Target, an anti-sigma regulatory factor (Ser/Thr protein kinase) from Succinivibrio: MITVKLPAKIEQLENINEKLRAYMTGELEPLLMKTQLVVEELLANICNYAYDGKSGNAEFSVGVVTFDGEPYIRISFVDGGKPFNPFKEERDPHVKDSVESRPVGGLGIHFVKNMSNHYIYSRLKECNVVDIFIEAKGYSGNK

Starting design, a 72-residue minibinder: SVVKEIIKEFLKVLISIGLIPEEQEDLVKDFFKDDDNDDEDFLKLLIKIMKDYGYLHSQKRQINILKEYVKR

Predicted starting complex, target first:
């Protein structure tokens, strides 16, 4: 499990990606790309929505956890911004665009949901907590 | 390849949420069936669709991640 606290700025994506590349080796390497895609979206959401353009921090964590004997990559972000659940995107239904097949809003969260086995939003102690779990099939922990 | 499979899943998500019109869904499905299409071909298709529907700019960082893996 690695944890790092960073300014909530999109430029920090490269710093997180360096840590991911260093951590996700061997048996975890096949999950690196998915993890990078998830991290990009989650960090971007914090940068865009948590602080209304003001300064703030994001706490990033990644590691392996086990539920019911199955290993998962856990990706976690914590921010101290206003409440924002990225998994509940509702649009005003009176929008004049009547194209019912067109989604409203960003696409990234749909990709995150598709790439994850579990996704959880929590509001705890005035912080937003977002957790993503991706199954790490075949992970044994041996090196 | 792992990157090709992720791009395929992204294209399937775009179909499932209705971003890709019905007239183009068959073209995407036919593209999946062509064994000659490689990682770069799938990435070009994804980029074209996102550009055509106005999402390329908002997804540029994820696209750049995919580009890195297509280059190897």
């Amino acid at each position: 499990m690695i944890t790092v606290k960073l300014p909530a700025k999109i430029e920090q994506l490269e710093n997180i990606n360096e840590k991911l590349r260093a951590y996700m080796t061997g048996e975890l390497e096949p999950l690196l790309m998915k993890t990078q895609l998830v991290v990009e979206e989650l960090l971007a959401n914090i940068c865009n929505y948590a602080y209304d353009g003001k300064s703030g921090n994001a706490e990033f964590s990644v590691g392996v956890v086990t539920f019911d004997g199955e290993p998962y990559i856990r990706i976690s972000f914590v921010d101290g911004g206003k409440p924002f659940n990225p998994f509940k995107e509702e649009r005003d239904p009176h929008v004049k665009d009547s194209v019912e097949s067109r989604p409203v809003g960003g696409l990234g969260i749909h990709f995150v949901k598709n790439m994850s086995n579990h996704y959880i939003y929590s509001r705890l102690k005035e912080c937003n907590v977002v957790d993503i779990f991706i199954e790490a099939k075949g992970y044994s922990g041996n090196k | 390849s792992v990157v090709k499979e992720i791009i395929k899943e992204f294209l399937k998500v775009l179909i499932s949420i209705g971003l890709i019109p019905e007239e183009q869904e068959d073209l995407v499905k036919d593209f999946f069936k062509d064994d000659d299409n490689d990682d770069e071909d799938f990435l070009k298709l994804l980029i074209k669709i996102m550009k055509d529907y106005g999402y390329l700019h908002s997804q540029k960082r994820q696209i750049n991640i995919l580009k890195e893996y297509v280059k190897r």

The site lay mainly on two target helices. One carried M33, K34, Q36, L37 and the acidic E40, and the other carried L107, H110, F111, N114 and M115. The binder met them chiefly with its helices 1 and 4. All structures and outcomes were computed rather than measured, so every binding effect is a prediction. Each mutant was built on and compared with the template, the best design up to that point.

## Mutant 1: F10M/Y55Q/Y69S

The predicted binding verdict for F10M/Y55Q/Y69S: worsened. In binder helix 4, Q55 still touched target L107 but lacked the tyrosine's hydrogen bond to the target P103 backbone. Binder S69 stayed on target M33 but lost the hydrogen bond to Q36. In helix 1, M10 kept the phenylalanine's contacts with target F111 and M115. The lost bonds were plausible causes, though no replacement was isolated. The starting design remained the template.

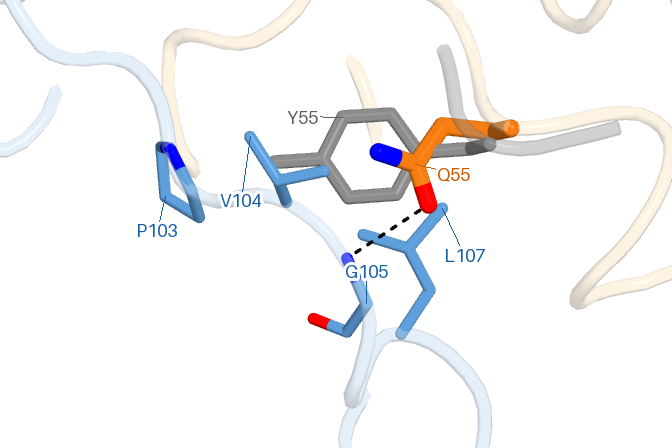
Y55Q near target P103 and L107, with the old side chain gray, the new one orange and target residues blue. Here and below, any dashes link polar atoms that lie close in one sampled model; the discussion ignores those that don't recur across predictions.

## Mutant 2: V13A/R61K/I65R

Against this target, V13A/R61K/I65R was computed to be strongly unfavorable. The mutant could not be placed reliably, so its contacts were unknown. In the template, binder V13 had lain against target H110, F111 and N114, binder R61 had formed a salt bridge with target E40, and binder I65 had covered target Q36, L37 and E40. Shrinking one nonpolar side chain and charging another may have disturbed both halves of the site.

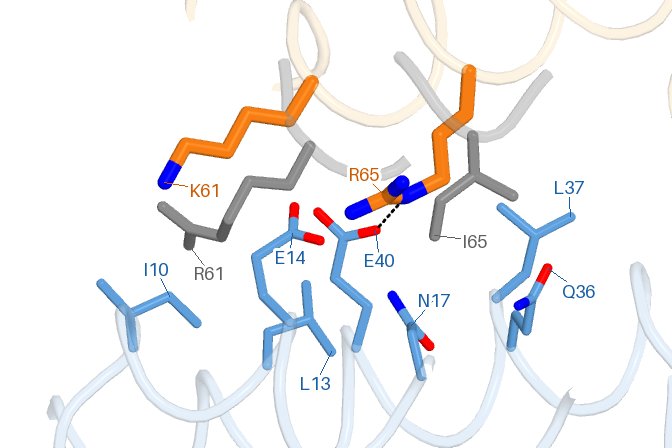
I65R and R61K near target I10, Q36, L37 and E40.

## Mutant 3: F10Y/L19F/I65V

For F10Y/L19F/I65V, binding was expected to fall sharply. No dependable complex emerged. The replacements added a hydroxyl beside target F111 and M115, enlarged a binder loop residue that had touched target L107, and shortened the side chain over target L37. Any of these could have spoiled the nonpolar fit.

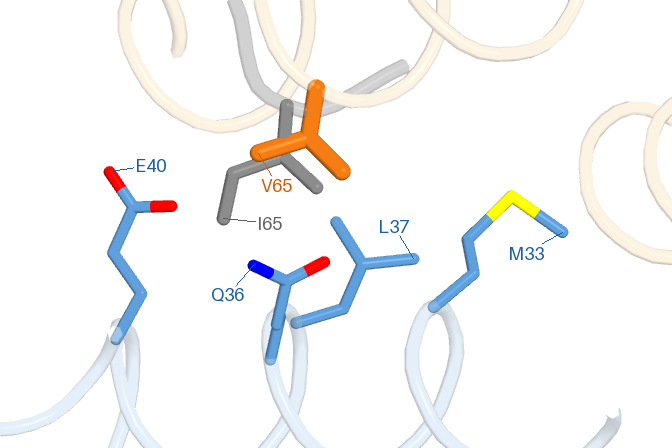
I65V near target M33, Q36, L37 and E40.

## Mutant 4: Y55D/L66N

Predicted binding after Y55D/L66N was far worse than the template's. The binder's position became uncertain. Its Y55 and L66, both in helix 4, had rested on target L107 and L37 respectively, and short polar side chains probably made poor partners for those leucines.

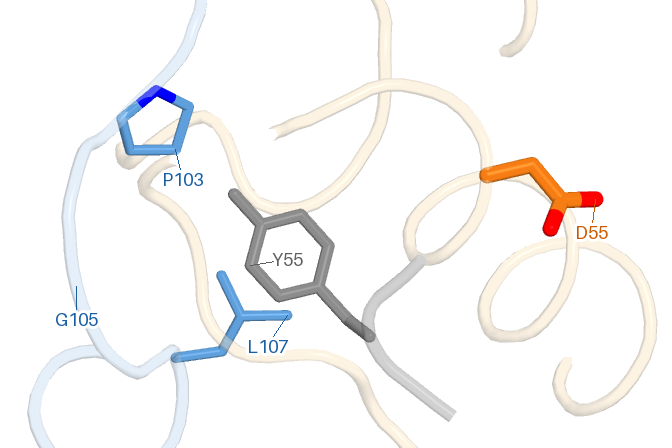
Y55D near target P103 and L107, with the mutant laid onto the template's pose.

## Mutant 5: Y55L

The modelled verdict for Y55L: binding greatly worsened. Leucine still reached target L107 but could not hydrogen-bond to the P103 backbone. Binder L14 also lost target L107 and F111, and binder Q59 lost L107, although binder F10 gained target L37. This single replacement suggested that tyrosine helped seat its neighbours in a way that a nonpolar side chain alone did not.

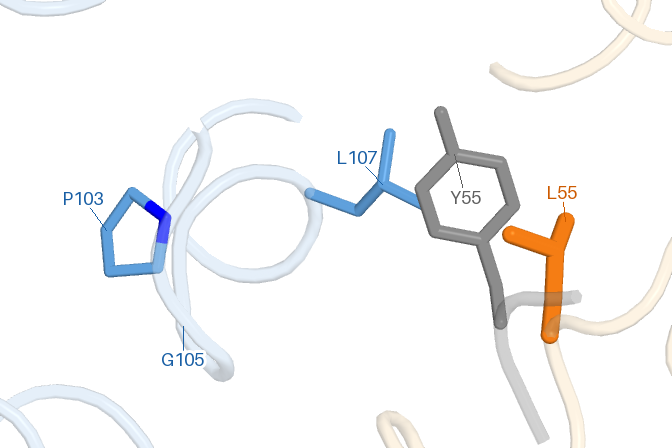
Y55L near target P103, G105 and L107.

## Mutant 6: I17R/R61K/Y69L

I17R/R61K/Y69L was predicted to be highly unfavorable. Only the old contacts could be read with confidence: binder I17 on target H110, binder R61 on target I10 and E40, and binder Y69 on target M33 and Q36. Lysine preserved the charge at 61 but not arginine's broad hydrogen-bonding group, leucine could not bond to Q36, and position 17 gained a charge. Their effects could not be separated.

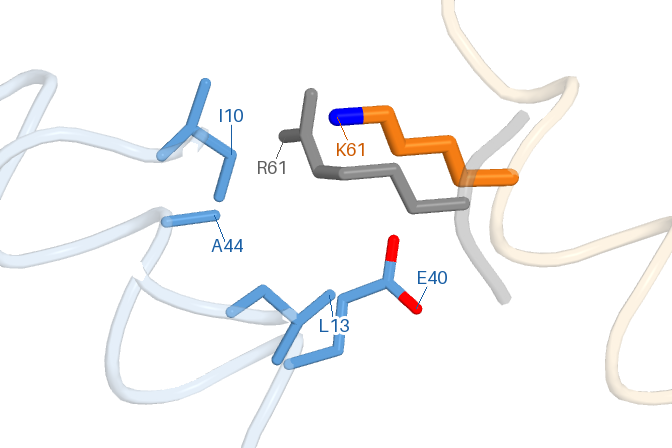
R61K near target I10, L13, E40 and A44.

## Mutant 7: F10M/L66K/Y69E

With F10M/L66K/Y69E, the model expected binding to drop steeply. It found no convincing arrangement of the two proteins. Binder L66 and Y69 had covered target L37 and M33, so the cost of burying charges against nonpolar side chains was a likely explanation. The share of F10M was unknown.

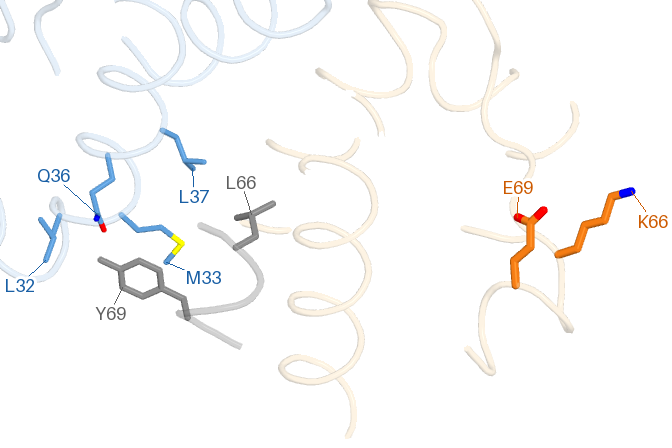
Y69E and L66K near target M33, Q36 and L37, with the mutant laid onto the template's pose.

## Mutant 8: I17F

Computed binding after I17F was worse than the template's. In binder helix 1, isoleucine had touched only target H110, whereas phenylalanine also reached P93, P103 and L107. Further contacts appeared, including a hydrogen bond from the binder Y53 backbone to target R102, but binder L14 lost target L107 and F111. The larger ring may have gained peripheral contacts at the expense of more useful central ones.

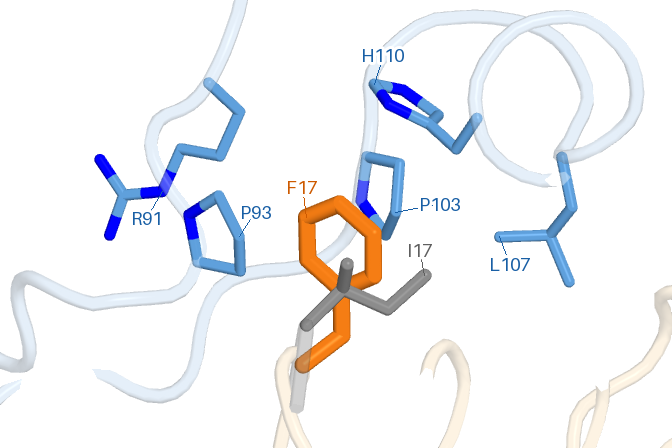
I17F near target P93, P103, L107 and H110.

## Mutant 9: P21N/K67R/Y69A

The computed verdict for P21N/K67R/Y69A: binding much worsened. Binder positions 21, in a loop, and 67, in helix 4, had no lasting target contact before or after. Binder A69 only grazed target M33 and could not bond to Q36, and the salt bridge from binder R61 to target E40 disappeared. Removing the tyrosine may have loosened helix 4, though the other replacements could have acted indirectly.

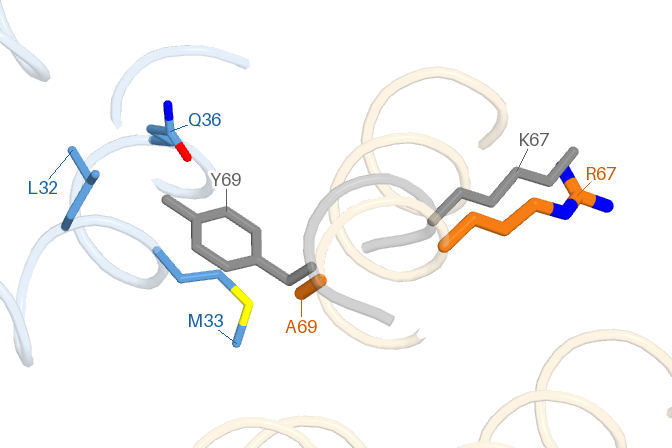
Y69A and K67R near target L32, M33 and Q36.

## Mutant 10: I65L

For this target, I65L was modelled as strongly unfavorable. No trustworthy placement remained to show why. Leucine matches isoleucine in size but branches differently, so the target surface at Q36, L37 and E40 appeared sensitive to shape. The replacements at 65 might therefore also have hurt mutants 2 and 3.

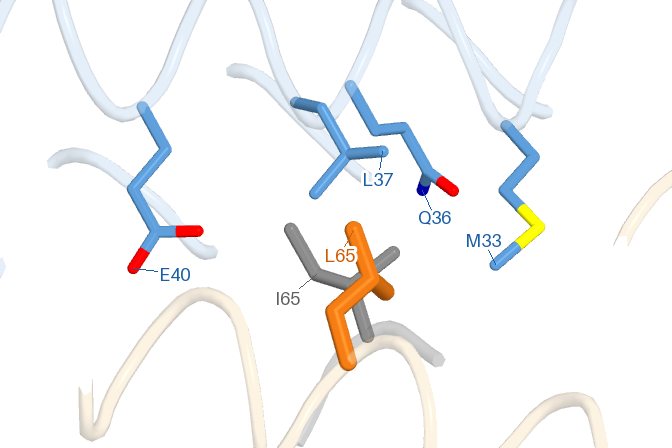
I65L near target M33, Q36, L37 and E40.

## Mutant 11: L46F

For L46F, binding was expected to rise. In binder helix 3, leucine had made no consistent target contact, while the longer phenylalanine reached target F111. Binder M50 shifted from F111 to target L107, and binder Q62 gained F111 while losing its hydrogen bond to the target L37 backbone. The added ring probably enclosed the target's aromatic side chain more fully. This mutant became the template.

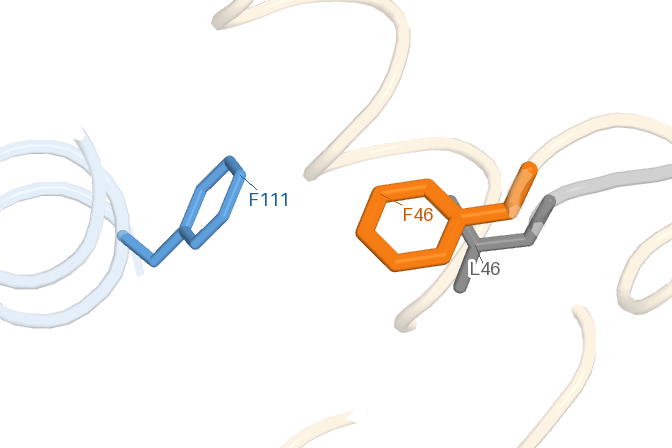
L46F near target F111.

## Mutant 12: F10M/S58E

Predicted binding after F10M/S58E was better than the template's. Binder M10 kept target F111 and M115 but gave up a contact with L37 that F10 had made in this template. In helix 4, where S58 had no stable partner, E58 accepted a hydrogen bond from the target L107 backbone. Binder Q62 also gained hydrogen bonds to target E40 and the L37 backbone.

The new bonds may have explained the gain, but neither replacement was tested alone, and F10M had also appeared in two poorer mutants. Both were carried forward with L46F.

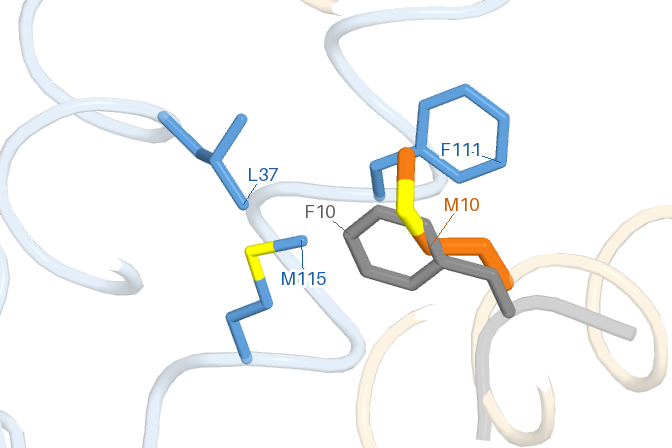
F10M near target L37, F111 and M115.

## Mutant 13: I17Y/Y55M/Y69I

The predicted verdict for I17Y/Y55M/Y69I: binding severely worsened. The complex was too uncertain to interpret. In this template, binder I17 had touched target P93 and H110, binder Y55 had lain on target R102 and L107, and binder Y69 had bonded to target Q36. The result was consistent with earlier costs of a ring at 17 and of losing the tyrosines.

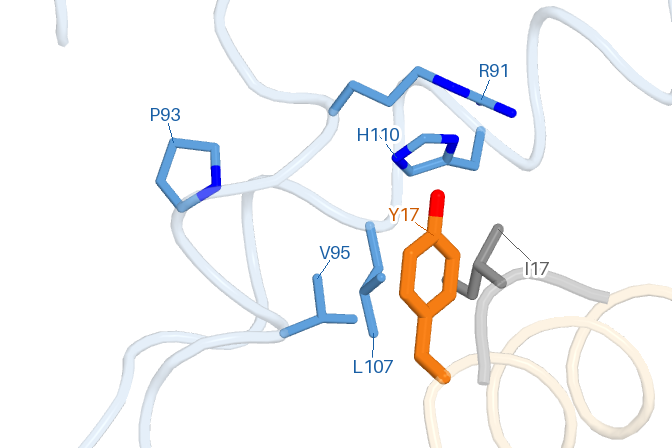
I17Y near target P93, L107 and H110.

## Mutant 14: I6L/E58D

I6L/E58D was computed to be unfavorable. In helix 1, binder L6 kept target M33 and exchanged K34 for L37 and M115. Binder D58, one methylene shorter than glutamate, lost the bond to the target L107 backbone. Reach therefore seemed to matter at 58 beyond charge, although the repacking at 6 could also have contributed.

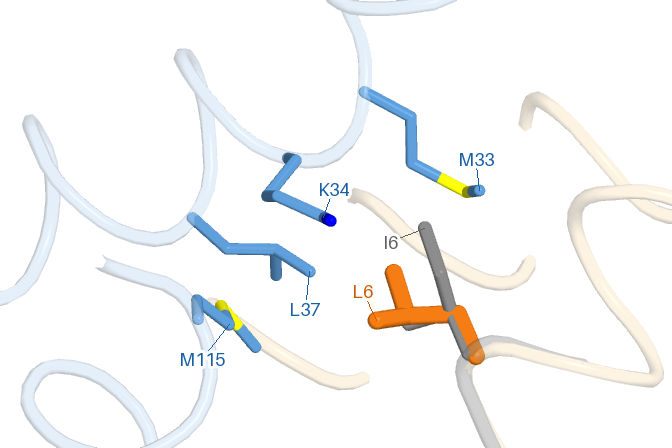
I6L near target M33, K34, L37 and M115.

## Mutant 15: L27I

For L27I, the model expected binding to hold. Neither side chain at this position in binder helix 2 made a persistent target contact, which probably explained the tolerance. The replacement was not kept.

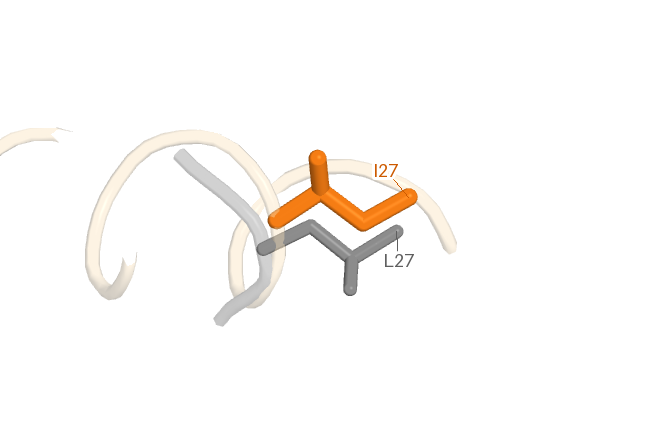
L27I, with no target residue close enough to be drawn.

## Mutant 16: V2P/I6T/Q62K

Modelled binding after V2P/I6T/Q62K was better than the template's. In helix 4, binder Q62 had hydrogen-bonded to target E40 and the L37 backbone. K62 instead formed salt bridges with both target E40 and E41 while lying against L37 and F111. Lysine's nonpolar stem and charged tip appeared well suited to this boundary between hydrophobic and acidic surface.

In helix 1, binder P2 only brushed target M33, and binder T6 kept M33 but lost K34. Binder R61 gained target L13, while binder E68 came near the like-charged target E14. The salt bridges were the most plausible benefit, but Q62K was not isolated. All three replacements entered the template.

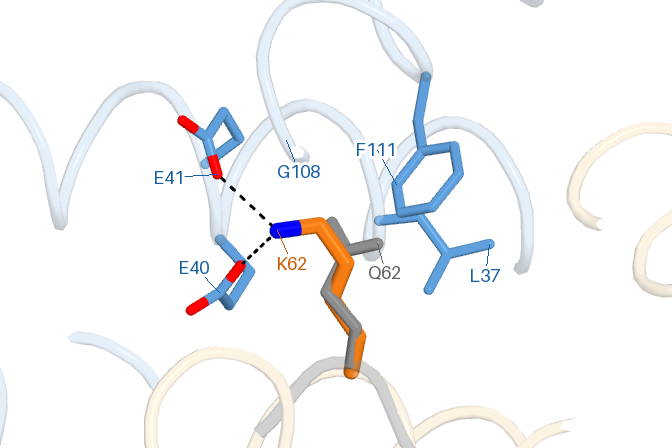
Q62K near target L37, E40, E41 and F111.

## Mutant 17: M50L

The predicted binding verdict for M50L: steady. In binder helix 3, methionine had rested on target L107, which leucine scarcely reached. That contact apparently mattered little, perhaps because several other binder residues surrounded L107. The template kept M50.

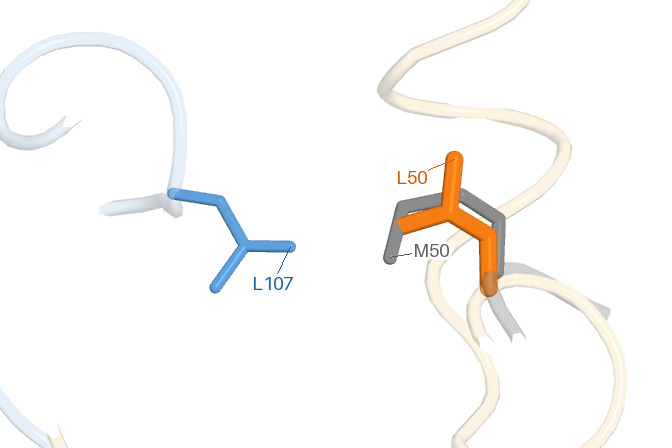
M50L near target L107.

## Final design

The best design was mutant 16, carrying V2P/I6T/F10M/L46F/S58E/Q62K, and it was predicted to bind far better than the start.

Final sequence: SPVKETIKEMLKVLISIGLIPEEQEDLVKDFFKDDDNDDEDFLKLFIKIMKDYGYLHEQKRKINILKEYVKR

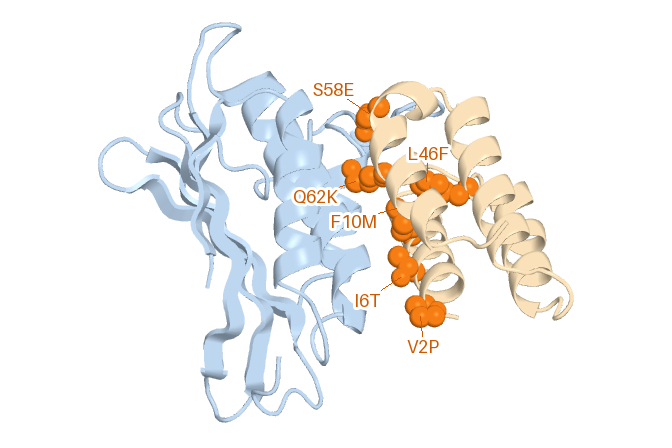
The whole final complex, with the target pale blue, the binder pale orange and side chains that differ from the start as orange spheres.

## What the target wanted

The predictions favored nonpolar cover over target L107 and F111, supplied by binder M10, V13, L14, L19, F46 and Y55, with binder I17 alongside on target H110. Single replacements supported phenylalanine over leucine at 46, tyrosine over leucine at 55, and isoleucine over phenylalanine at 17.

Along target M33, Q36 and L37, they favored binder isoleucine at 65 and, less directly, leucine at 66 and tyrosine at 69. Long charged side chains completed the interface, with binder R61 and K62 facing the target's E40/E41 patch and binder E58 reaching the target L107 backbone. Support for these three came only from combined replacements.

The predictions argued against replacing either tyrosine, altering I65 even conservatively, placing a ring at 17, or putting a polar or charged residue at 66. Extra contacts did not ensure better predicted binding, and both mutants that pulled binder L14 off target L107 and F111 fared worse.